# Tuning a minibinder against a Bacteroidales transposase domain

The target is a transposase IS204/IS1001/IS1096/IS1165 DDE domain-containing protein from Bacteroidales.

Target sequence: MNWNQLSHAEEWILFEKNIDPYVGIDEVSLSQGELYTILINKEKKGRSGSIIAIIKGTNIRTVTSVLLKLSRRRHFQVRKITLDMAPNMEQTARICFTAARRVTDRFHVQKLAYEAVQEMKVKAR

Starting binder: MDEIMKLILKVMKELLEDNPSPDDMSDSDKELLKALYSAAKENGYEFSPDEEKIVEIYIKDLN

Backbone model:
């Protein structure tokens, strides 16, 4: 018997009931090089019920395998998605939320540039 | 559940570390920080008073 178990302990959470028509998909890069995909309800603006999903990884297969756990009703409920510039997120949105218009958000690029400026300005001891 | 909470808290920590002052953080990242904070509280995490003060300073303009 093959002892290779596919890990199903992906580090992810889903709050399916938090889905509304306007969703954002974001990538977060942590200091140790860890990447996460986060889905948020843009209508809630950070209030209670804003987080739809947090998923370790940004690989298309990883993210879609988690998002396909959502009911089909929820997949079609999403009508507008804001994305960062990452091509994987656009393809993920196209696969998982076929009824949604996709809008690109350039925010992630600005954050990286800001961090570089911050380092030059800080002559911290 | 512990692992999910650790994930939420880890992302919050990184957002704050990447943005040493509230002026450094975009409105989009403030919204994300607020969303993670709300999710952690909804799932039973109790932030210390100092942690709550820090988060509130970052998100106070988002209402």
């Amino acid at each position: 018997m093959n002892w290779n178990q596919l890990s199903h302990a992906e580090e992810w959470i889903l709050f399916e009931k938090n889905i509304d028509p306007y969703v954002g998909i974001d990538e977060v890069s942590l200091s140790q090089g860890e990447l996460y995909t986060i889905l948020i309800n843009k209508e809630k603006k950070g209030r209670s019920g804003s987080i739809i999903a947090i998923i370790k990884g940004t690989n298309i297969r990883t993210v879609t395998s988690v998002l396909l756990k959502l009911s089909r009703r929820r997949h079609f409920q999403v009508r507008k998605i804001t994305l960062d510039m990452a091509p994987n997120m656009e393809q993920t949105a196209r696969i998982c939320f076929t009824a949604a218009r996709r809008v690109t958000d350039r925010f992630h690029v600005q954050k990286l540039a800001y961090e570089a400026v911050q380092e030059m300005k800080v002559k911290a001891r | 559940m512990d692992e999910i909470m650790k994930l939420i808290l880890k992302v919050m920590k990184e957002l704050l570390e990447d943005n040493p002052s509230p002026d450094d953080m975009s409105d989009s990242d403030k919204e994300l920080l607020k969303a993670l904070y709300s999710a952690a509280k909804e799932n039973g995490y109790e932030f210390s008073p100092d942690e709550e003060k820090i988060v509130e300073i970052y998100i106070k303009d988002l209402n």

All structures and outcomes here are computed predictions, and none has been measured in the lab.

## 1. N19R and D24L

Both swaps sit in the binder's loop, where neither N19 nor D24 holds a steady target contact. The variant is predicted to bind more tightly and becomes the best design so far. R19 finds no lasting partner, but L24 packs against target Y114, and binder K10 and V11 pick up target Y36. Leucine probably suits the aromatic ring better than aspartate.

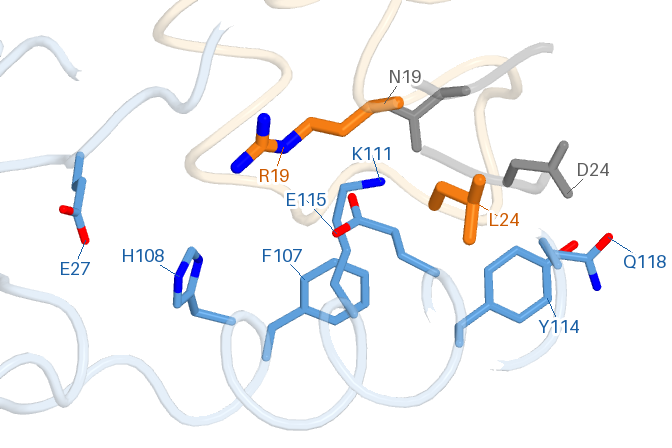
D24L and N19R near target Y114 and E115, with old side chains gray, new ones orange and target residues blue. Dashes in these pictures mark polar contacts in a single prediction; only those that persist from model to model count as bonds in the text.

## 2. K10R and V11T

In the first helix, K10 forms a salt bridge with target E34 and hydrogen-bonds to target Y36, which V11 packs against. Predicted binding is reduced, so both swaps are dropped. R10 keeps both polar contacts, while T11 only grazes the target. Putting a hydroxyl among hydrophobic side chains is the likelier cost.

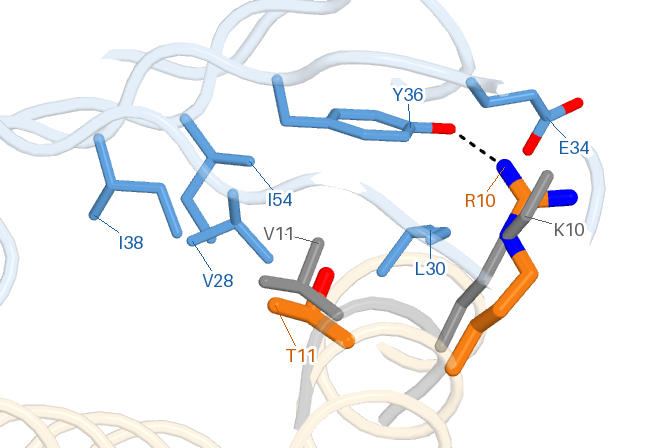
K10R and V11T with target E34, Y36 and I38.

## 3. D18N and A35I

First-helix D18 only brushes target S29. Second-helix A35 rests on target I51 and shares a backbone hydrogen bond with target G46. The predicted effect is strongly negative, and no reliable complex emerges. With the backbones so close, isoleucine may not fit, though D18N could contribute.

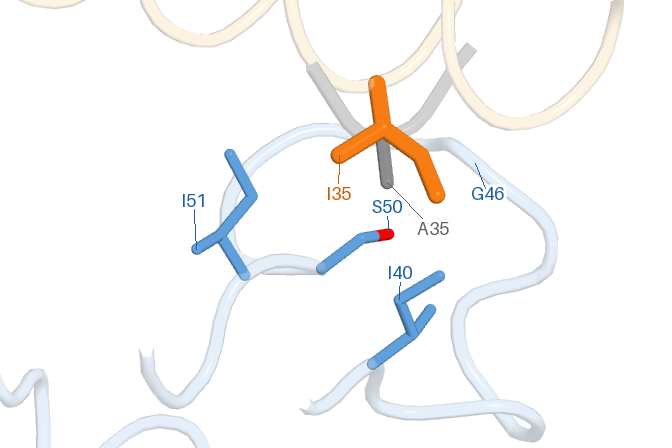
A35I beside target G46 and I51.

## 4. E31Q and A39M

In the second helix, E31 pairs with target K42 and lies against K45, while A39 touches target I51. This variant is predicted to bind much more weakly and has no dependable pose. Lost charge pairing and crowding by methionine are both plausible causes.

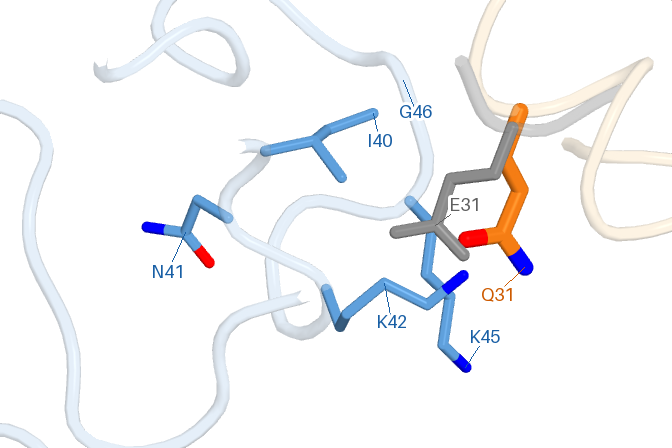
E31Q near target K42 and K45.

## 5. L24Q and A35Q

Glutamine replaces both L24, which contacts target Y114, and A35, next to target G46 and I51. Predicted binding is sharply reduced, and the binder cannot be placed with confidence. Both nonpolar contacts now face a polar side chain, so either swap could be responsible.

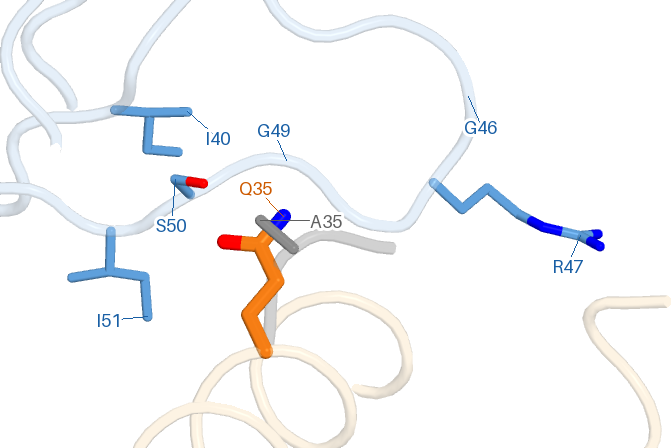
A35Q with target I40, G46 and I51.

## 6. L24F and E31K

Here the swaps replace the leucine on target Y114 and the glutamate paired with target K42. The predicted effect is very negative, with no trustworthy pose. A lysine facing target K42 and K45 should be repelled, although phenylalanine's share is unknown.

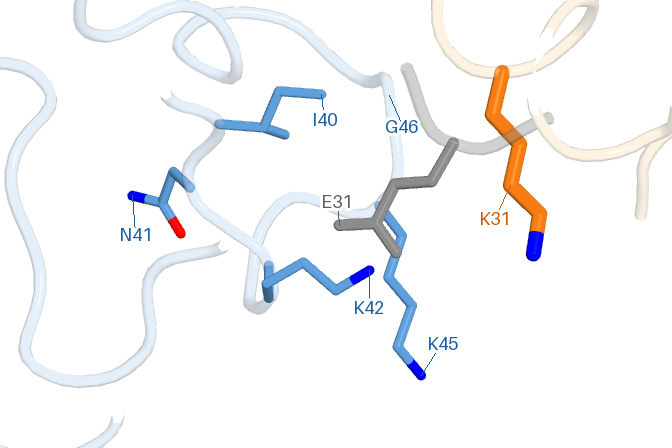
E31K beside target K42 and K45.

## 7. D18Q and E31Q

D18 has only a faint contact with target S29, whereas E31 holds the salt bridge to target K42. The pair is predicted to bind more weakly and is discarded. Q18 hydrogen-bonds to the S29 backbone, and Q31 to K42. A neutral hydrogen bond seems a poor substitute for the charge pair. E31Q keeps a pose here, which suggests A39M adds to the damage in variant 4.

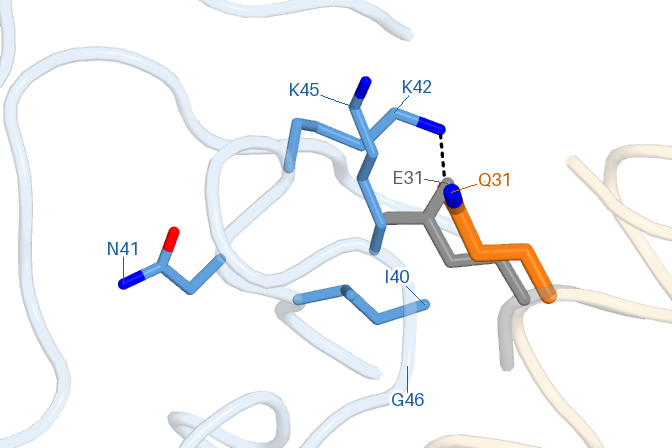
E31Q with target I40, K42 and K45.

## 8. I4E and L32I

Early in the first helix, I4 touches target Q5, I13 and F15. In the second, L32 sits on target I38 and I40. Predicted binding is improved, making this the best design so far. The binder shifts: E4 retains target I13 and F15, and I32 meets target D26 and I40. Binder E14 and D18 gain hydrogen bonds to target Y36 and S31, respectively, while K10 loses its salt bridge and hydrogen bond. The gain may reflect the whole repositioning.

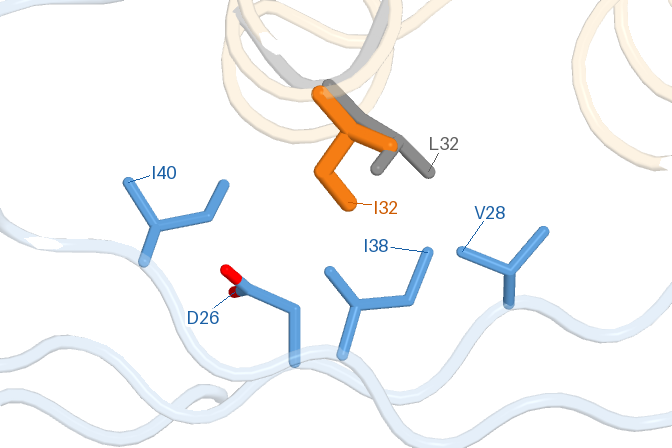
L32I among target D26, V28, I38 and I40, with the old binder superposed on the new pose.

## 9. R19Q and L36I

Loop residue R19 now hydrogen-bonds to the backbone of target S29, and second-helix L36 packs against target I51 and I54. This variant is predicted to bind far more weakly. The pose moves, Q19 has no stable partner, and I36 hardly reaches the target. Both replacements may lack the necessary reach.

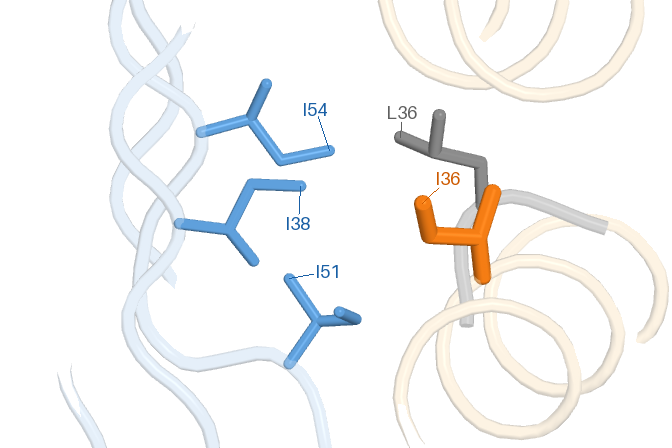
L36I facing target I38, I51 and I54.

## 10. V11F and A35Q

These swaps enlarge V11, which lies on target Y36, and A35, which lies on target I51. The predicted effect is heavily negative, leaving no credible pose. Extra bulk in either helix could push the binder off the surface.

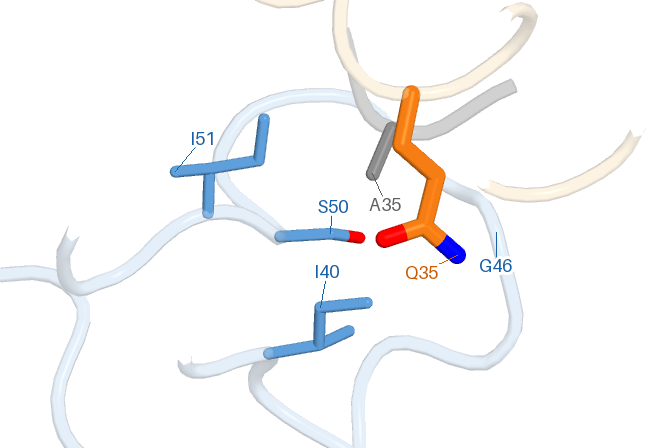
A35Q near target G46, S50 and I51.

## 11. E14H and D18E

First-helix E14 touches target L30 and hydrogen-bonds to Y36, but sits near the like-charged target E34. D18 contacts target L30 and hydrogen-bonds to S31. Predicted binding is reduced, and neither swap is kept. E18 preserves its contacts, while H14 keeps only L30. Binder K10 regains target E34 and Y36, but R19 loses target S29. These trades do not clearly explain the result.

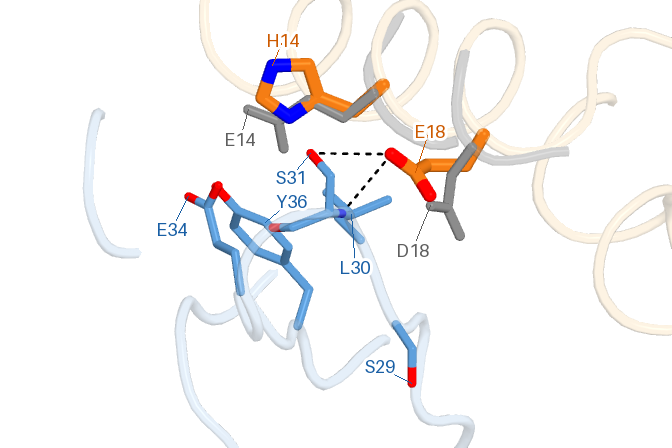
E14H and D18E with target L30, S31, E34 and Y36.

## 12. R19Q and A35V

Before these swaps, R19 bonds to the target S29 backbone and A35 rests on target I51. The variant is predicted to bind much more weakly. Q19 again has no steady contact. V35 touches target I40, S50 and I51, while the first helix's contacts rearrange. Even valine may be too large, but R19Q is also shared with variant 9, so the cause stays uncertain.

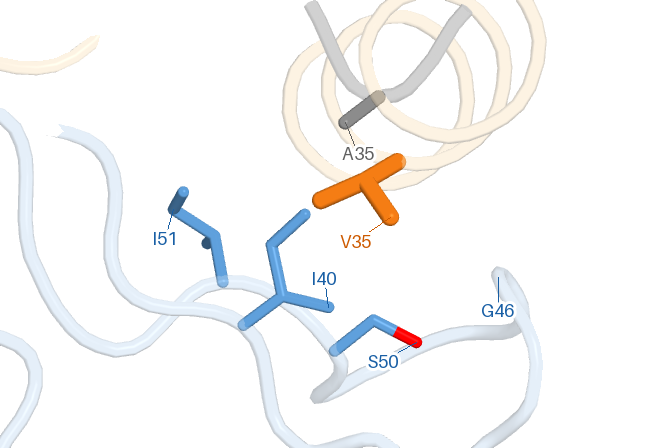
A35V against target I40, S50 and I51.

## 13. K10P and V11Q

K10 currently sits near the like-charged target K56, and V11 packs against target Y36. Predicted binding is greatly reduced, with no convincing pose. Proline probably disrupts the helix, and glutamine makes a hydrophobic contact polar.

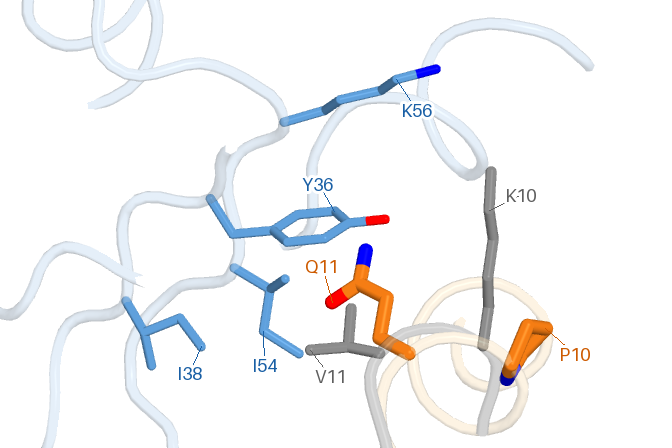
K10P and V11Q near target Y36 and K56, with the variant superposed on the earlier design's pose.

## 14. E14G and N43Q

E14 bonds to target Y36 while lying against the acidic target E34. N43, in the second helix, just skims target F15. The predicted effect is positive, and this becomes the best design so far. Q43 packs against F15, while G14 makes little contact. Binder K10 recovers target E34 and Y36, and L15 reaches target V28. Removing the glutamate may relieve repulsion, but E14H also removes it and loses, so that alone is an incomplete explanation.

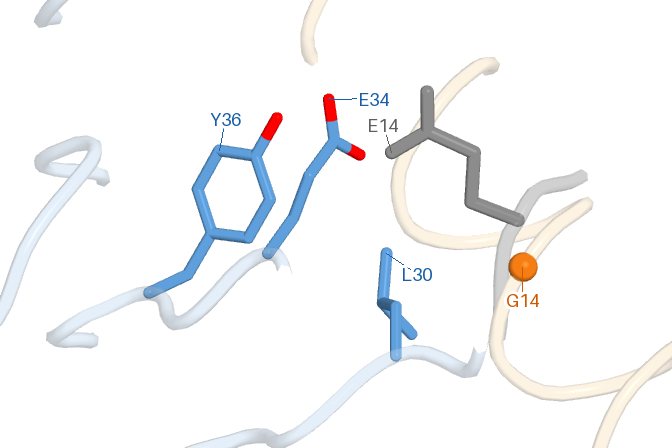
E14G beside target L30, E34 and Y36.

## 15. L7F and L36T

First-helix L7 nestles among target W12, I13, Y36 and I54, and L36 covers target I51 and I54. This pair is predicted to bind more weakly and is set aside. F7 adds contacts with target A9, E10 and E11, but T36 scarcely touches the isoleucines, and Q43 loses target F15. As with L36I, branching near the backbone seems to cost reach.

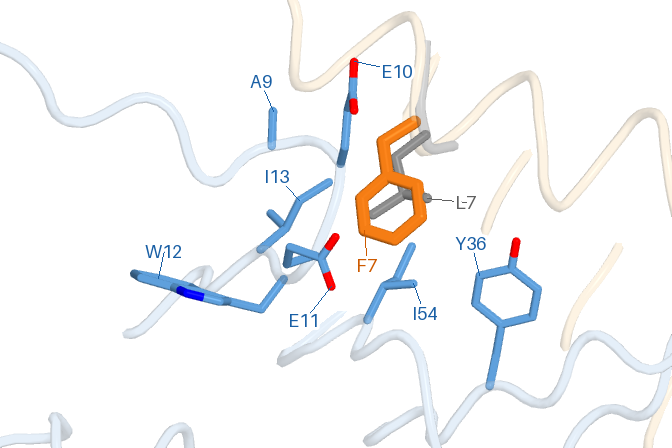
L7F with target W12, I13, Y36 and I54.

## 16. E31L and A35Q

E31 supplies the salt bridge to target K42, and A35 contacts target I51. Predicted binding is strongly reduced. L31 has no lasting contact. Q35 touches target I40, S50 and I51, but neighboring binder K34 leaves target G46. The likely causes are the missing charge and a larger side chain propping the helix away.

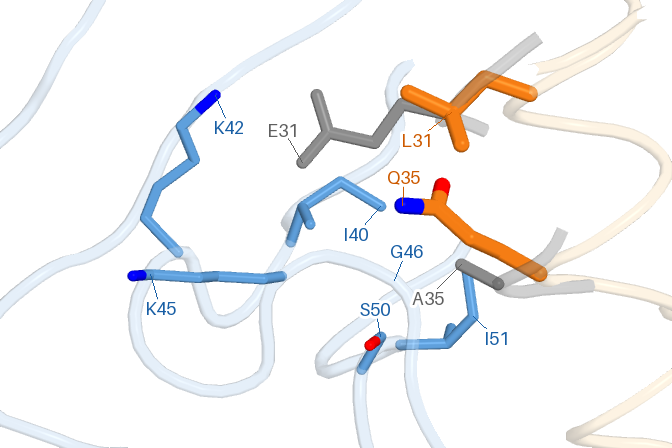
E31L and A35Q near target K42, G46 and I51.

## 17. E4Q and D18Y

E4 lies against target I13, while D18 touches target L30 and hydrogen-bonds to S31. The variant is predicted to bind more tightly, and both swaps are kept. Q4 stays on I13. Y18 spreads across target S29, L30, S31 and Q118, and its backbone hydrogen-bonds to Q118. Binder E17 now bonds to target S31, and S26 meets target Y114. The ring's broader contact probably helps, though E4Q may contribute.

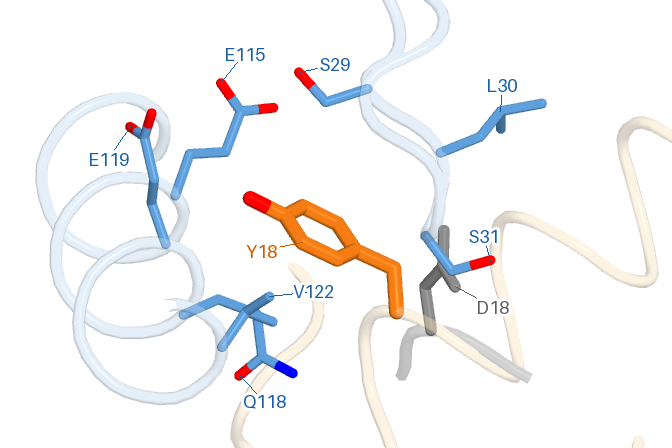
D18Y with target S29, L30, S31 and Q118.

## 18. S28R and S38Y

In the second helix, S28 lightly touches target D26 and K111, while S38 hydrogen-bonds to the target G46 backbone and contacts R47. The predicted effect is negative, so the swaps are dropped. R28 forms salt bridges with target D26 and D105, but Y38 loses the G46 bond. The hydrogen bonds from binder E17 and Y18 also disappear, as does the S26 contact with target Y114. These losses apparently outweigh the new charge pairs.

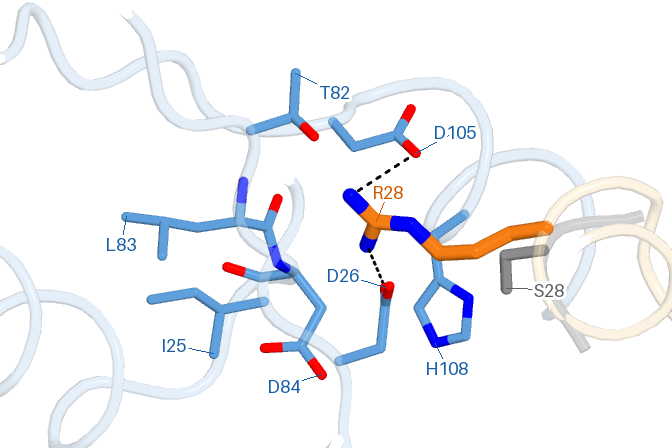
S28R near target D26 and D105.

## What this target wants from a binder

Variant 17 is the best overall, with a confidently modelled interface and much tighter predicted binding than the start. It carries I4Q, E14G, D18Y, N19R, D24L, L32I and N43Q.

Final binder: MDEQMKLILKVMKGLLEYRPSPDLMSDSDKEILKALYSAAKEQGYEFSPDEEKIVEIYIKDLN

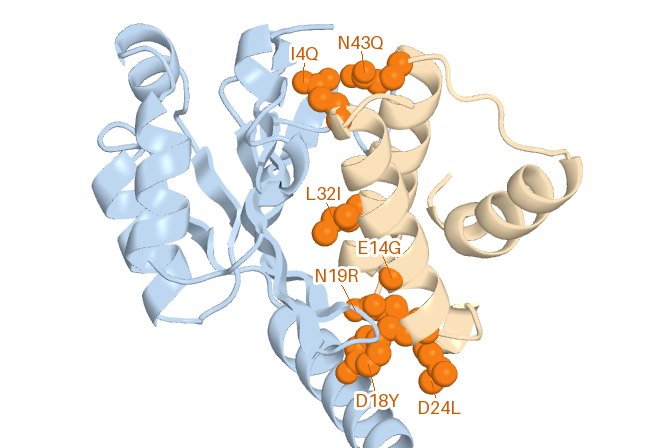
The final complex, with the target pale blue, the binder pale orange and side chains that differ from the start as orange spheres.

Every variant changes two residues, so individual preferences are inferences. The predictions favor a hydrophobic center of binder L7, V11, L15, I32 and L36, covering target W12, I13, V28, Y36, I38, I51 and I54. Position 36 seems to need leucine's reach, and position 35 a side chain as small as alanine beside target G46 and I51.

Around that center, they favor binder E31 paired with target K42, K10 paired with target E34, and R19 reaching target S29 and E115. Tyrosine suits position 18, and glycine is accommodated at 14. Binder S38 and E42 supply hydrogen bonds to the target loop from G46 to G49.

The predictions argue against enlarging position 35, removing the negative charge at 31, shortening R19, making 11 polar or putting proline in the first helix. Extra contacts alone are a poor guide, since the variants containing F7, V35 and R28 all add some and are still predicted to bind more weakly.